# Mutations in an antibody Fv modelled against a Vibrio STAS domain protein

The starting design was an antibody Fv that could not be placed reliably on its target, a STAS domain-containing protein from Vibrio. All structures and outcomes described here were computed from models of the interface, not measured.

Target sequence: MTIHFILKVWISMLILNEVLDIAHVQECKQQLLPWMSQEAPIVIDGSAVARVDAAGVQLLASLFITAQHNGQQIHFEQLSDVLAEGLALLGMADLMQLKSE

Starting design: VH: QVQLVQSGAEVKKPGASVKVSCKASGYTFTDRFMHWVRQAPGQGLEWMGRIDPEDGETKYAPRLQDRVTMTRDTSTSTVYMELSSLRSEDTAVYYCASFSDPLSYWGQGTTVTVSS VL: DVVMTQSPLSLPVTLGQPASISCKSSQSVPKYNGGYFLNWFQQRPGQSPRRLIYQASRRDPGVPDRFSGSGSGTDFTLKISRVEAEDVGVYYCLQLRETQSLFGQGTRLEIK

Binder residues carry the prefix H: (heavy chain) or L: (light chain), and unprefixed residues belong to the target. Numbering is sequential along each chain. Each mutant was made from, and compared with, the best design at that point, called the parent.

## Mutant 1

With H:Arg32 to His and L:Pro30 to Asp, predicted binding was essentially unchanged. The mutations put a shorter, mostly neutral side chain in CDR-H1 and an acid in place of a rigid proline in CDR-L1. Neither design had a dependable pose from which to read contacts, and the parent was kept.

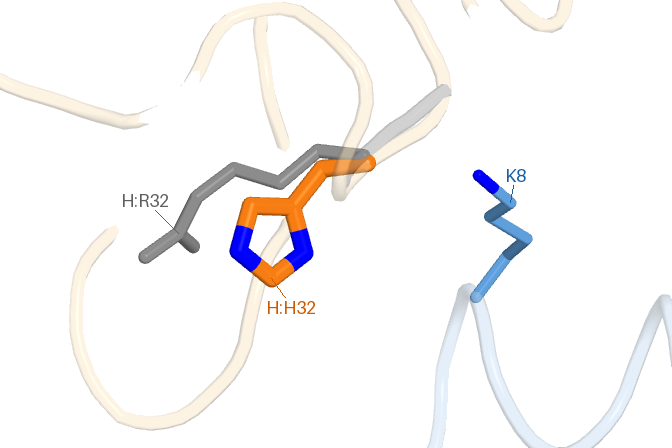
H:Arg32 to His is shown with target Lys8, the parent overlaid on the mutant pose, with the old side chain gray, the new one orange and the target blue. These views use one predicted model apiece and draw its polar contacts as dashes; the text goes by what most predictions agree on, which may be fewer bonds.

## Mutant 2

H:Thr30 to Ser and H:Glu54 to Gln gave a binder predicted to be on par with the parent. Removing a methyl group from CDR-H1 and a negative charge from CDR-H2 left the placement uncertain. Neither mutation was retained.

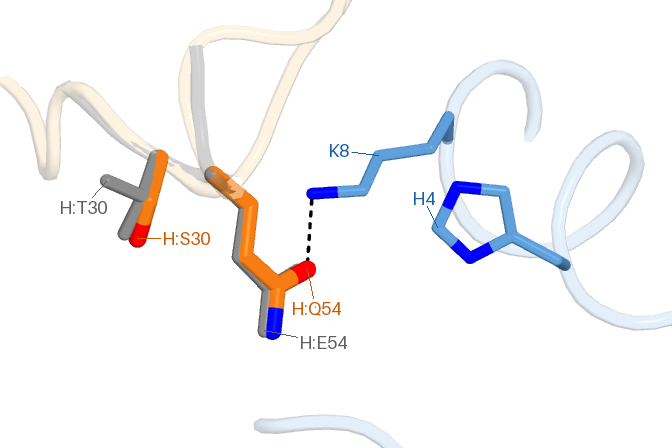
H:Glu54 to Gln and H:Thr30 to Ser are shown with target His4 and Lys8, the parent overlaid on the mutant pose.

## Mutant 3

For H:Asp31 to Glu with L:Tyr32 to His, predicted affinity rose. A defined pose emerged, in which L:His32 of CDR-L1 lay against Ile6 in the target's N-terminal helix and Trp10 just beyond it. H:Glu31 of CDR-H1 sat near the like-charged Glu77, an unfavorable pairing. The histidine contacts looked more useful, but the two effects were not separated. This mutant became the parent.

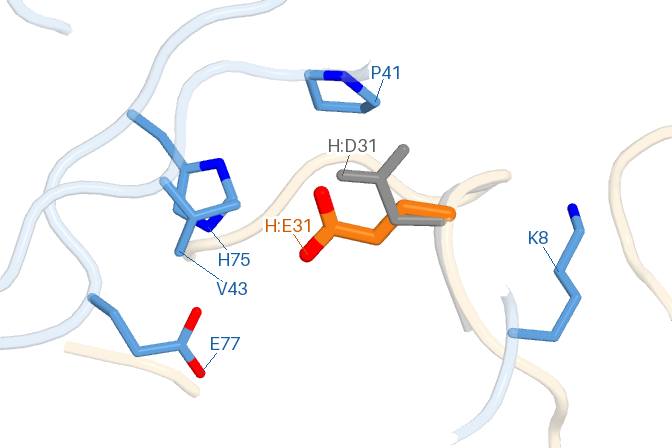
H:Asp31 to Glu is shown with target Lys8, Pro41, Val43, His75 and Glu77, the parent overlaid on the mutant pose.

## Mutant 4

With H:Tyr27 to Arg, H:Thr28 to Arg and H:Ser100 to Ile applied, modelled binding was reduced. In the parent, H:Tyr27 rested on His75, while H:Thr28 hydrogen-bonded to that strand residue and touched Gln73. H:Ser100 of CDR-H3 grazed Lys8, Val9 and Ile11. The mutant had no reliable pose and was dropped. Adjacent arginines may have fitted poorly around His75, or isoleucine may have crowded the end of the helix.

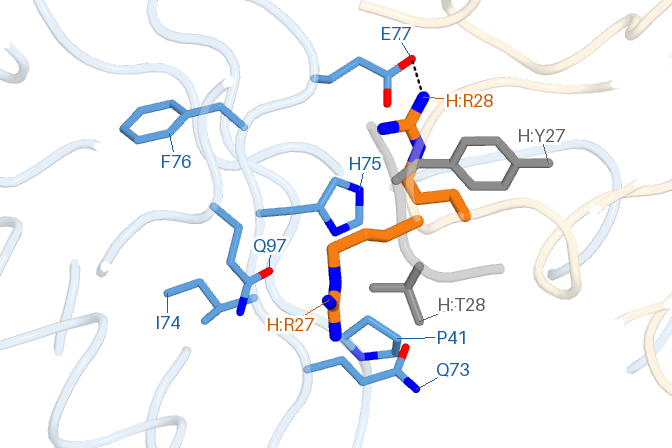
H:Thr28 to Arg and H:Tyr27 to Arg are shown with target residues including Gln73, His75, Glu77 and Gln97.

## Mutant 5

The mutant carrying H:Glu31 to Val, H:Pro102 to Ala and H:Tyr105 to Gly was predicted to bind more weakly than the parent. Valine removed the acid near Glu77, but the CDR-H3 mutations took away a proline that contacted Met13 and a tyrosine that hydrogen-bonded to Glu77. The pose became uncertain, perhaps because those losses and a looser loop outweighed any relief of repulsion. The parent was kept.

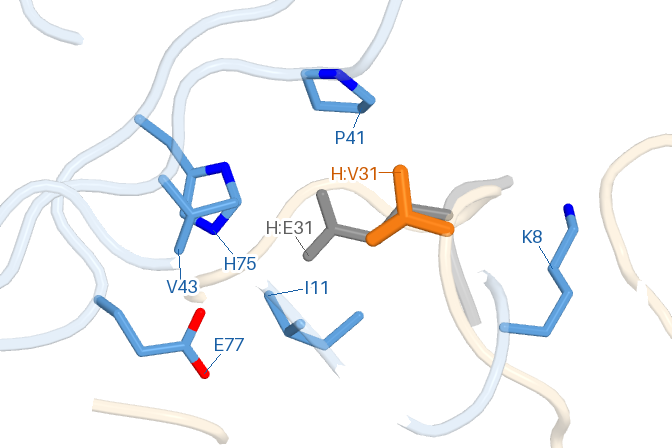
H:Glu31 to Val is shown on the parent pose with target residues including Pro41, Val43, His75 and Glu77.

## Mutant 6

The computed effect of H:Arg50 to Glu and L:Arg97 to Ile was strongly unfavorable for binding. H:Arg50 of CDR-H2 had lain against Phe5 of the helix, which L:Arg97 of CDR-L3 only brushed. Arginine can stack on an aromatic ring in a way that glutamate cannot, which may partly explain why the mutant lacked a credible placement. Both mutations were discarded.

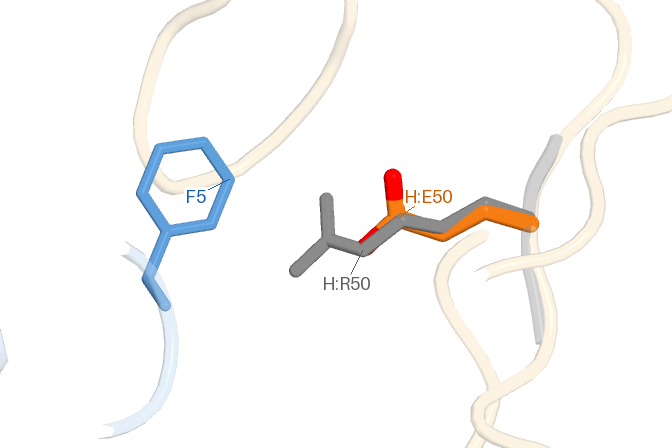
H:Arg50 to Glu is shown on the parent pose with target Phe5.

## Mutant 7

With H:Gly26 to Pro, H:Arg32 to Lys and H:Asp101 to Gly, predicted binding was impaired. H:Gly26 had made only glancing contact with His75 and Phe76, whereas H:Arg32 had touched Ile11 and formed a salt bridge with Glu77. The backbone of H:Asp101 had hydrogen-bonded to those of Val9 and Ile11. No trustworthy pose remained, and the parent was kept. Lysine preserves charge but not arginine's shape, and glycine may have made the backbone pairing harder to hold.

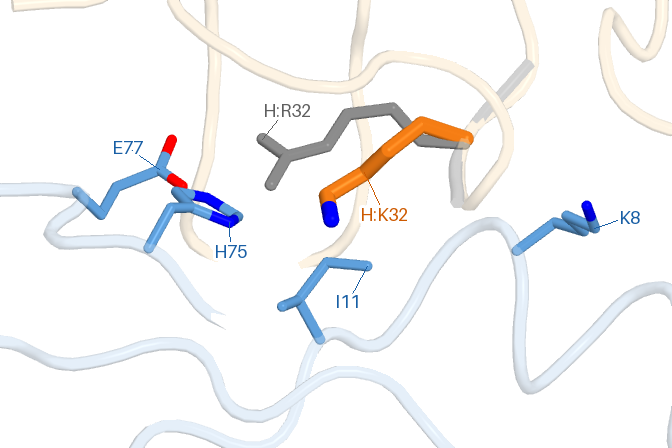
H:Arg32 to Lys is shown on the parent pose with target Lys8, Ile11, His75 and Glu77.

## Mutant 8

H:Tyr27 to Lys, H:Glu31 to Tyr and H:Leu103 to Lys gave a binder predicted to be better than the parent. H:Lys27 kept the contact with His75. H:Tyr31 replaced the acid near Glu77 with a ring that lay on Pro41 and Val43, and it hydrogen-bonded to Gln73 and His75. In CDR-H3, H:Lys103 still touched Met13 and traded leucine's contacts with Glu77 and Gln78 for a salt bridge to Asp45.

Nearby, H:Thr28 moved its hydrogen bond from His75 to Glu77 and reached Val43, H:Val2 met Glu77, and H:Arg32 left Ile11. A better charge match to this acidic surface plausibly helped, although no single mutation could be credited. All three were carried forward.

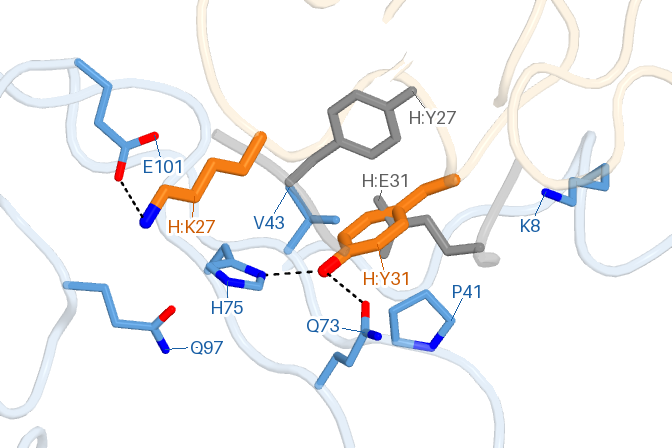
H:Glu31 to Tyr and H:Tyr27 to Lys are shown with target residues including Pro41, Val43, Gln73, His75 and Glu101.

## Mutant 9

For L:Gly35 to Thr, predicted affinity stayed about level. Threonine in CDR-L1 packed against Trp10, which glycine had scarcely reached. However, L:Asn33 and L:Gln55 lost their contacts with Trp10, and L:Phe37 lost Ile6. The added side chain appeared to redistribute packing without a net gain, and it was not retained.

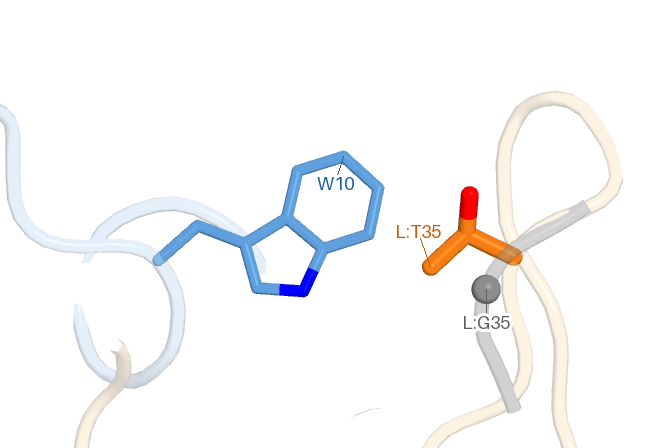
L:Gly35 to Thr is shown with target Trp10.

## Mutant 10

With H:Lys103 to Tyr applied, modelled binding was enhanced. Tyrosine gave up the salt bridge to Asp45, but spread across Met13, Asp45, Glu77 and Gln78 and hydrogen-bonded to Asp45 and Ser47. Elsewhere, H:Arg32 regained Ile11, H:Lys27 reached Gln97 and H:Ser100 bonded to the Lys8 backbone, while H:Val2 left Glu77 and H:Thr28 left Val43.

Because this mutation was made alone, the gain could be assigned to it. A broad ring with a polar tip seemed to suit this mixed surface better than a flexible cation. The mutant became the parent.

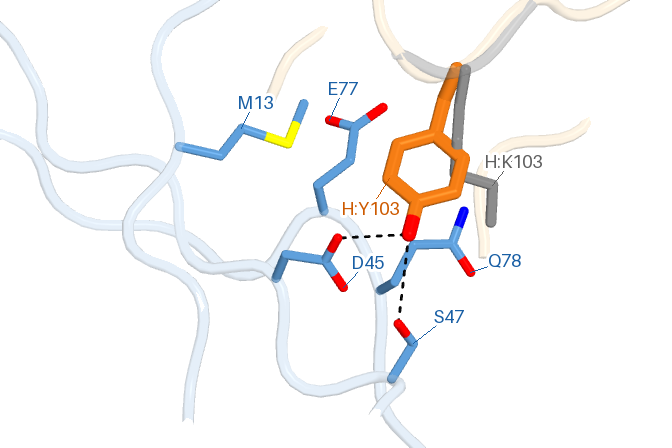
H:Lys103 to Tyr is shown with target Met13, Asp45, Ser47, Glu77 and Gln78, the parent overlaid on the mutant pose.

## Mutant 11

The mutant carrying H:Asp52 to Ile and H:Asp101 to Tyr was predicted to bind far more weakly than the parent. In CDR-H2, isoleucine still touched His4 and Lys8, but lost aspartate's hydrogen bond to the former and salt bridge to the latter. H:Tyr101 no longer paired with the Val9 and Ile11 backbones, instead contacting Ile11, Pro41, Val43 and His75 and bonding through its backbone to Gln73.

The pose shifted, giving H:Tyr31 and H:Arg32 hydrogen bonds to Lys8 and separating H:Lys27 from His75, Gln97 and Glu101. The new contacts apparently did not make up for the lost ones, and the parent was kept.

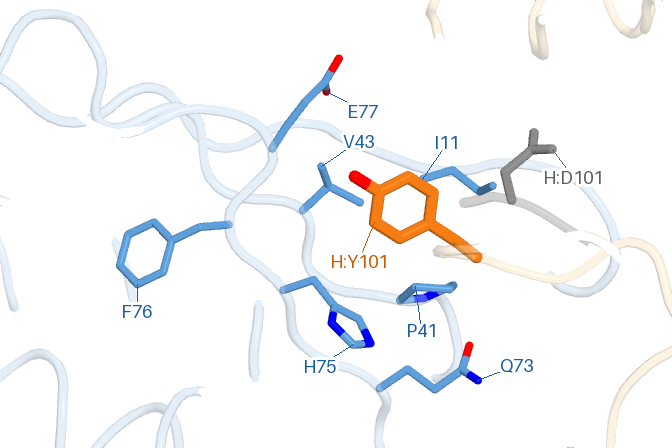
H:Asp101 to Tyr is shown with target residues including Ile11, Pro41, Val43, Gln73 and His75, the parent overlaid on the mutant pose.

## Mutant 12

The computed effect of H:Lys27 to Tyr, H:Arg32 to Leu and H:Tyr103 to Ser was strongly unfavorable for binding. The first two removed the cations paired with Glu101 and Glu77, respectively, and serine was probably too small to span the surface from Met13 to Gln78. The mutant could not be placed reliably and was dropped. H:Tyr27 had been compatible with a defined pose in mutant 3, which cast more suspicion on the other two mutations.

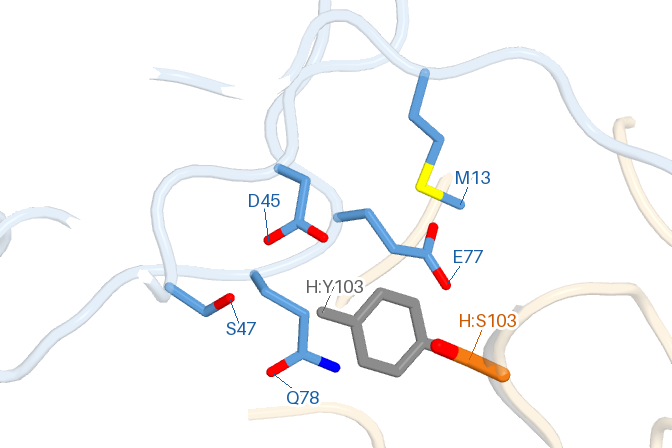
H:Tyr103 to Ser is shown on the parent pose with target Met13, Asp45, Ser47, Glu77 and Gln78.

## Mutant 13

With H:Tyr31 to Phe and L:Leu96 to Phe, predicted binding was impaired. H:Phe31 preserved the packing against Pro41, Val43 and His75 but lost the hydrogen bonds to Gln73 and His75. In CDR-L3, leucine had skimmed Phe5 and Val9, and phenylalanine skimmed only Phe5. The H:Lys27 salt bridge to Glu101 and the packing of L:Glu98 on Thr2 also disappeared. The result suggested a role for the tyrosine hydroxyl without isolating it, and the parent was kept.

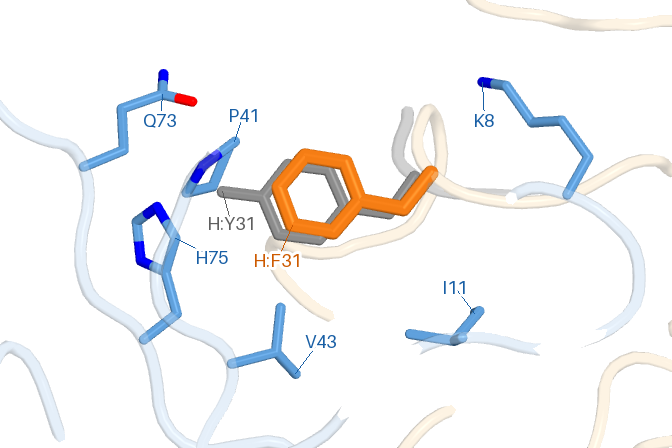
H:Tyr31 to Phe is shown with target residues including Pro41, Val43, Gln73 and His75.

## Mutant 14

H:Ser100 to Tyr and H:Tyr103 to Trp gave a binder predicted to be much poorer than the parent. H:Tyr100 touched Ile11 and Val43 but lost serine's contact with Val9 and its bond to the Lys8 backbone. H:Trp103 kept Glu77 and Gln78 while losing Met13, Asp45 and Ser47. The Fv moved, parting H:Lys27 from His75 and Glu101 and breaking the bond from H:Thr28 to Glu77. CDR-H3 probably could not accommodate the combined bulk, and neither mutation was retained.

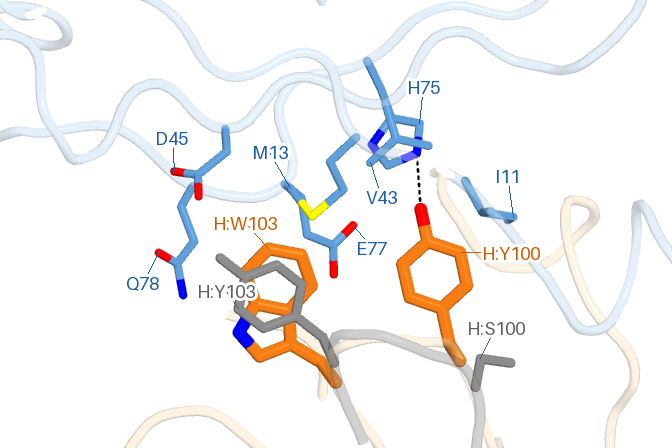
H:Tyr103 to Trp and H:Ser100 to Tyr are shown with target residues including Ile11, Met13, Val43, Asp45, Glu77 and Gln78.

## Mutant 15

For H:Lys27 to Leu, H:Phe33 to Leu and L:His32 to Phe, predicted affinity fell. H:Leu27 lost Gln97 and the Glu101 salt bridge and only grazed His75 and Glu77. H:Leu33 kept Phe5 and Lys8 but no longer reached Val9, whereas L:Phe32 added Ile3 to the existing Ile6 and Trp10 contacts.

H:Tyr31 also stopped packing against His75, H:Arg50 left Phe5, H:Val2 met Glu77, and H:Thr28 switched its bond from Glu77 to His75. The heavy-chain losses may have outweighed any light-chain gain. The parent was kept.

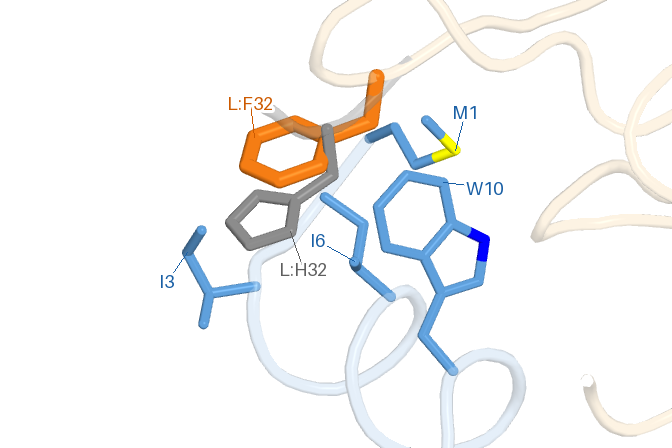
L:His32 to Phe is shown with target Met1, Ile3, Ile6 and Trp10.

## Mutant 16

With H:Asp52 to Ile and L:Glu98 to Asp applied, modelled binding was greatly reduced. H:Asp52 had engaged His4 and Lys8, while L:Glu98 of CDR-L3 had lain against Thr2 and Phe5 and hydrogen-bonded to the backbone and side chain of Thr2. The shorter acid may not have reached as far. No dependable pose was found, and the mutant was discarded. Both mutants containing H:Ile52 fared much worse, which implicated that mutation, although it was never tested alone.

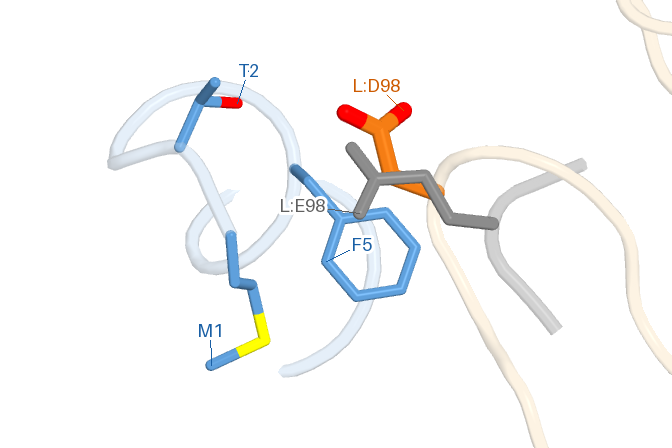
L:Glu98 to Asp is shown with target Met1, Thr2 and Phe5.

## Final design

Mutant 10 was the best design overall, differing from the start by H:Tyr27 to Lys, H:Asp31 to Tyr, H:Leu103 to Tyr and L:Tyr32 to His. It was predicted to bind far better than the starting design, with moderate confidence in the modelled interface.

Final sequence: VH: QVQLVQSGAEVKKPGASVKVSCKASGKTFTYRFMHWVRQAPGQGLEWMGRIDPEDGETKYAPRLQDRVTMTRDTSTSTVYMELSSLRSEDTAVYYCASFSDPYSYWGQGTTVTVSS VL: DVVMTQSPLSLPVTLGQPASISCKSSQSVPKHNGGYFLNWFQQRPGQSPRRLIYQASRRDPGVPDRFSGSGSGTDFTLKISRVEAEDVGVYYCLQLRETQSLFGQGTRLEIK

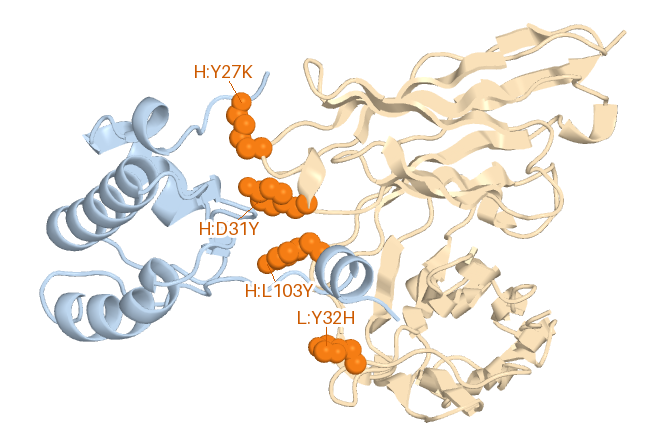
The final complex is shown with the target pale blue, the binder pale orange and the side chains that differ from the start as orange spheres.

## What the predictions favored

The predictions favored a binder that held both the target's N-terminal helix and the strands and loops around Val43, Asp45, His75 and Glu77. On the latter surface, tyrosines at H:31 and H:103 combined packing with hydrogen bonds, with the most direct evidence at H:103. The cations H:Lys27 and H:Arg32 matched Glu101 and Glu77, and H:Thr28 and H:Tyr105 added hydrogen bonds to Glu77.

Around the helix, the favored design set rings (H:Phe33, L:His32 and L:Phe37) and H:Arg50 against the patch formed by Phe5, Ile6, Val9 and Trp10. The acids H:Asp52 and H:Glu54 paired with Lys8, and the long acid L:Glu98 reached Thr2. A small polar residue at H:100 sat beside the backbone pairing of H:Asp101 with Val9 and Ile11.

The predictions disfavored bulk at H:100, glycine or tyrosine at H:101, serine or tryptophan at H:103, a hydrophobic residue at H:52, charge reversal at H:50, and loss of the H:31 hydroxyl or the CDR-H1 salt bridges. These cautions all came from combined mutations, so each remained an inference about its own position.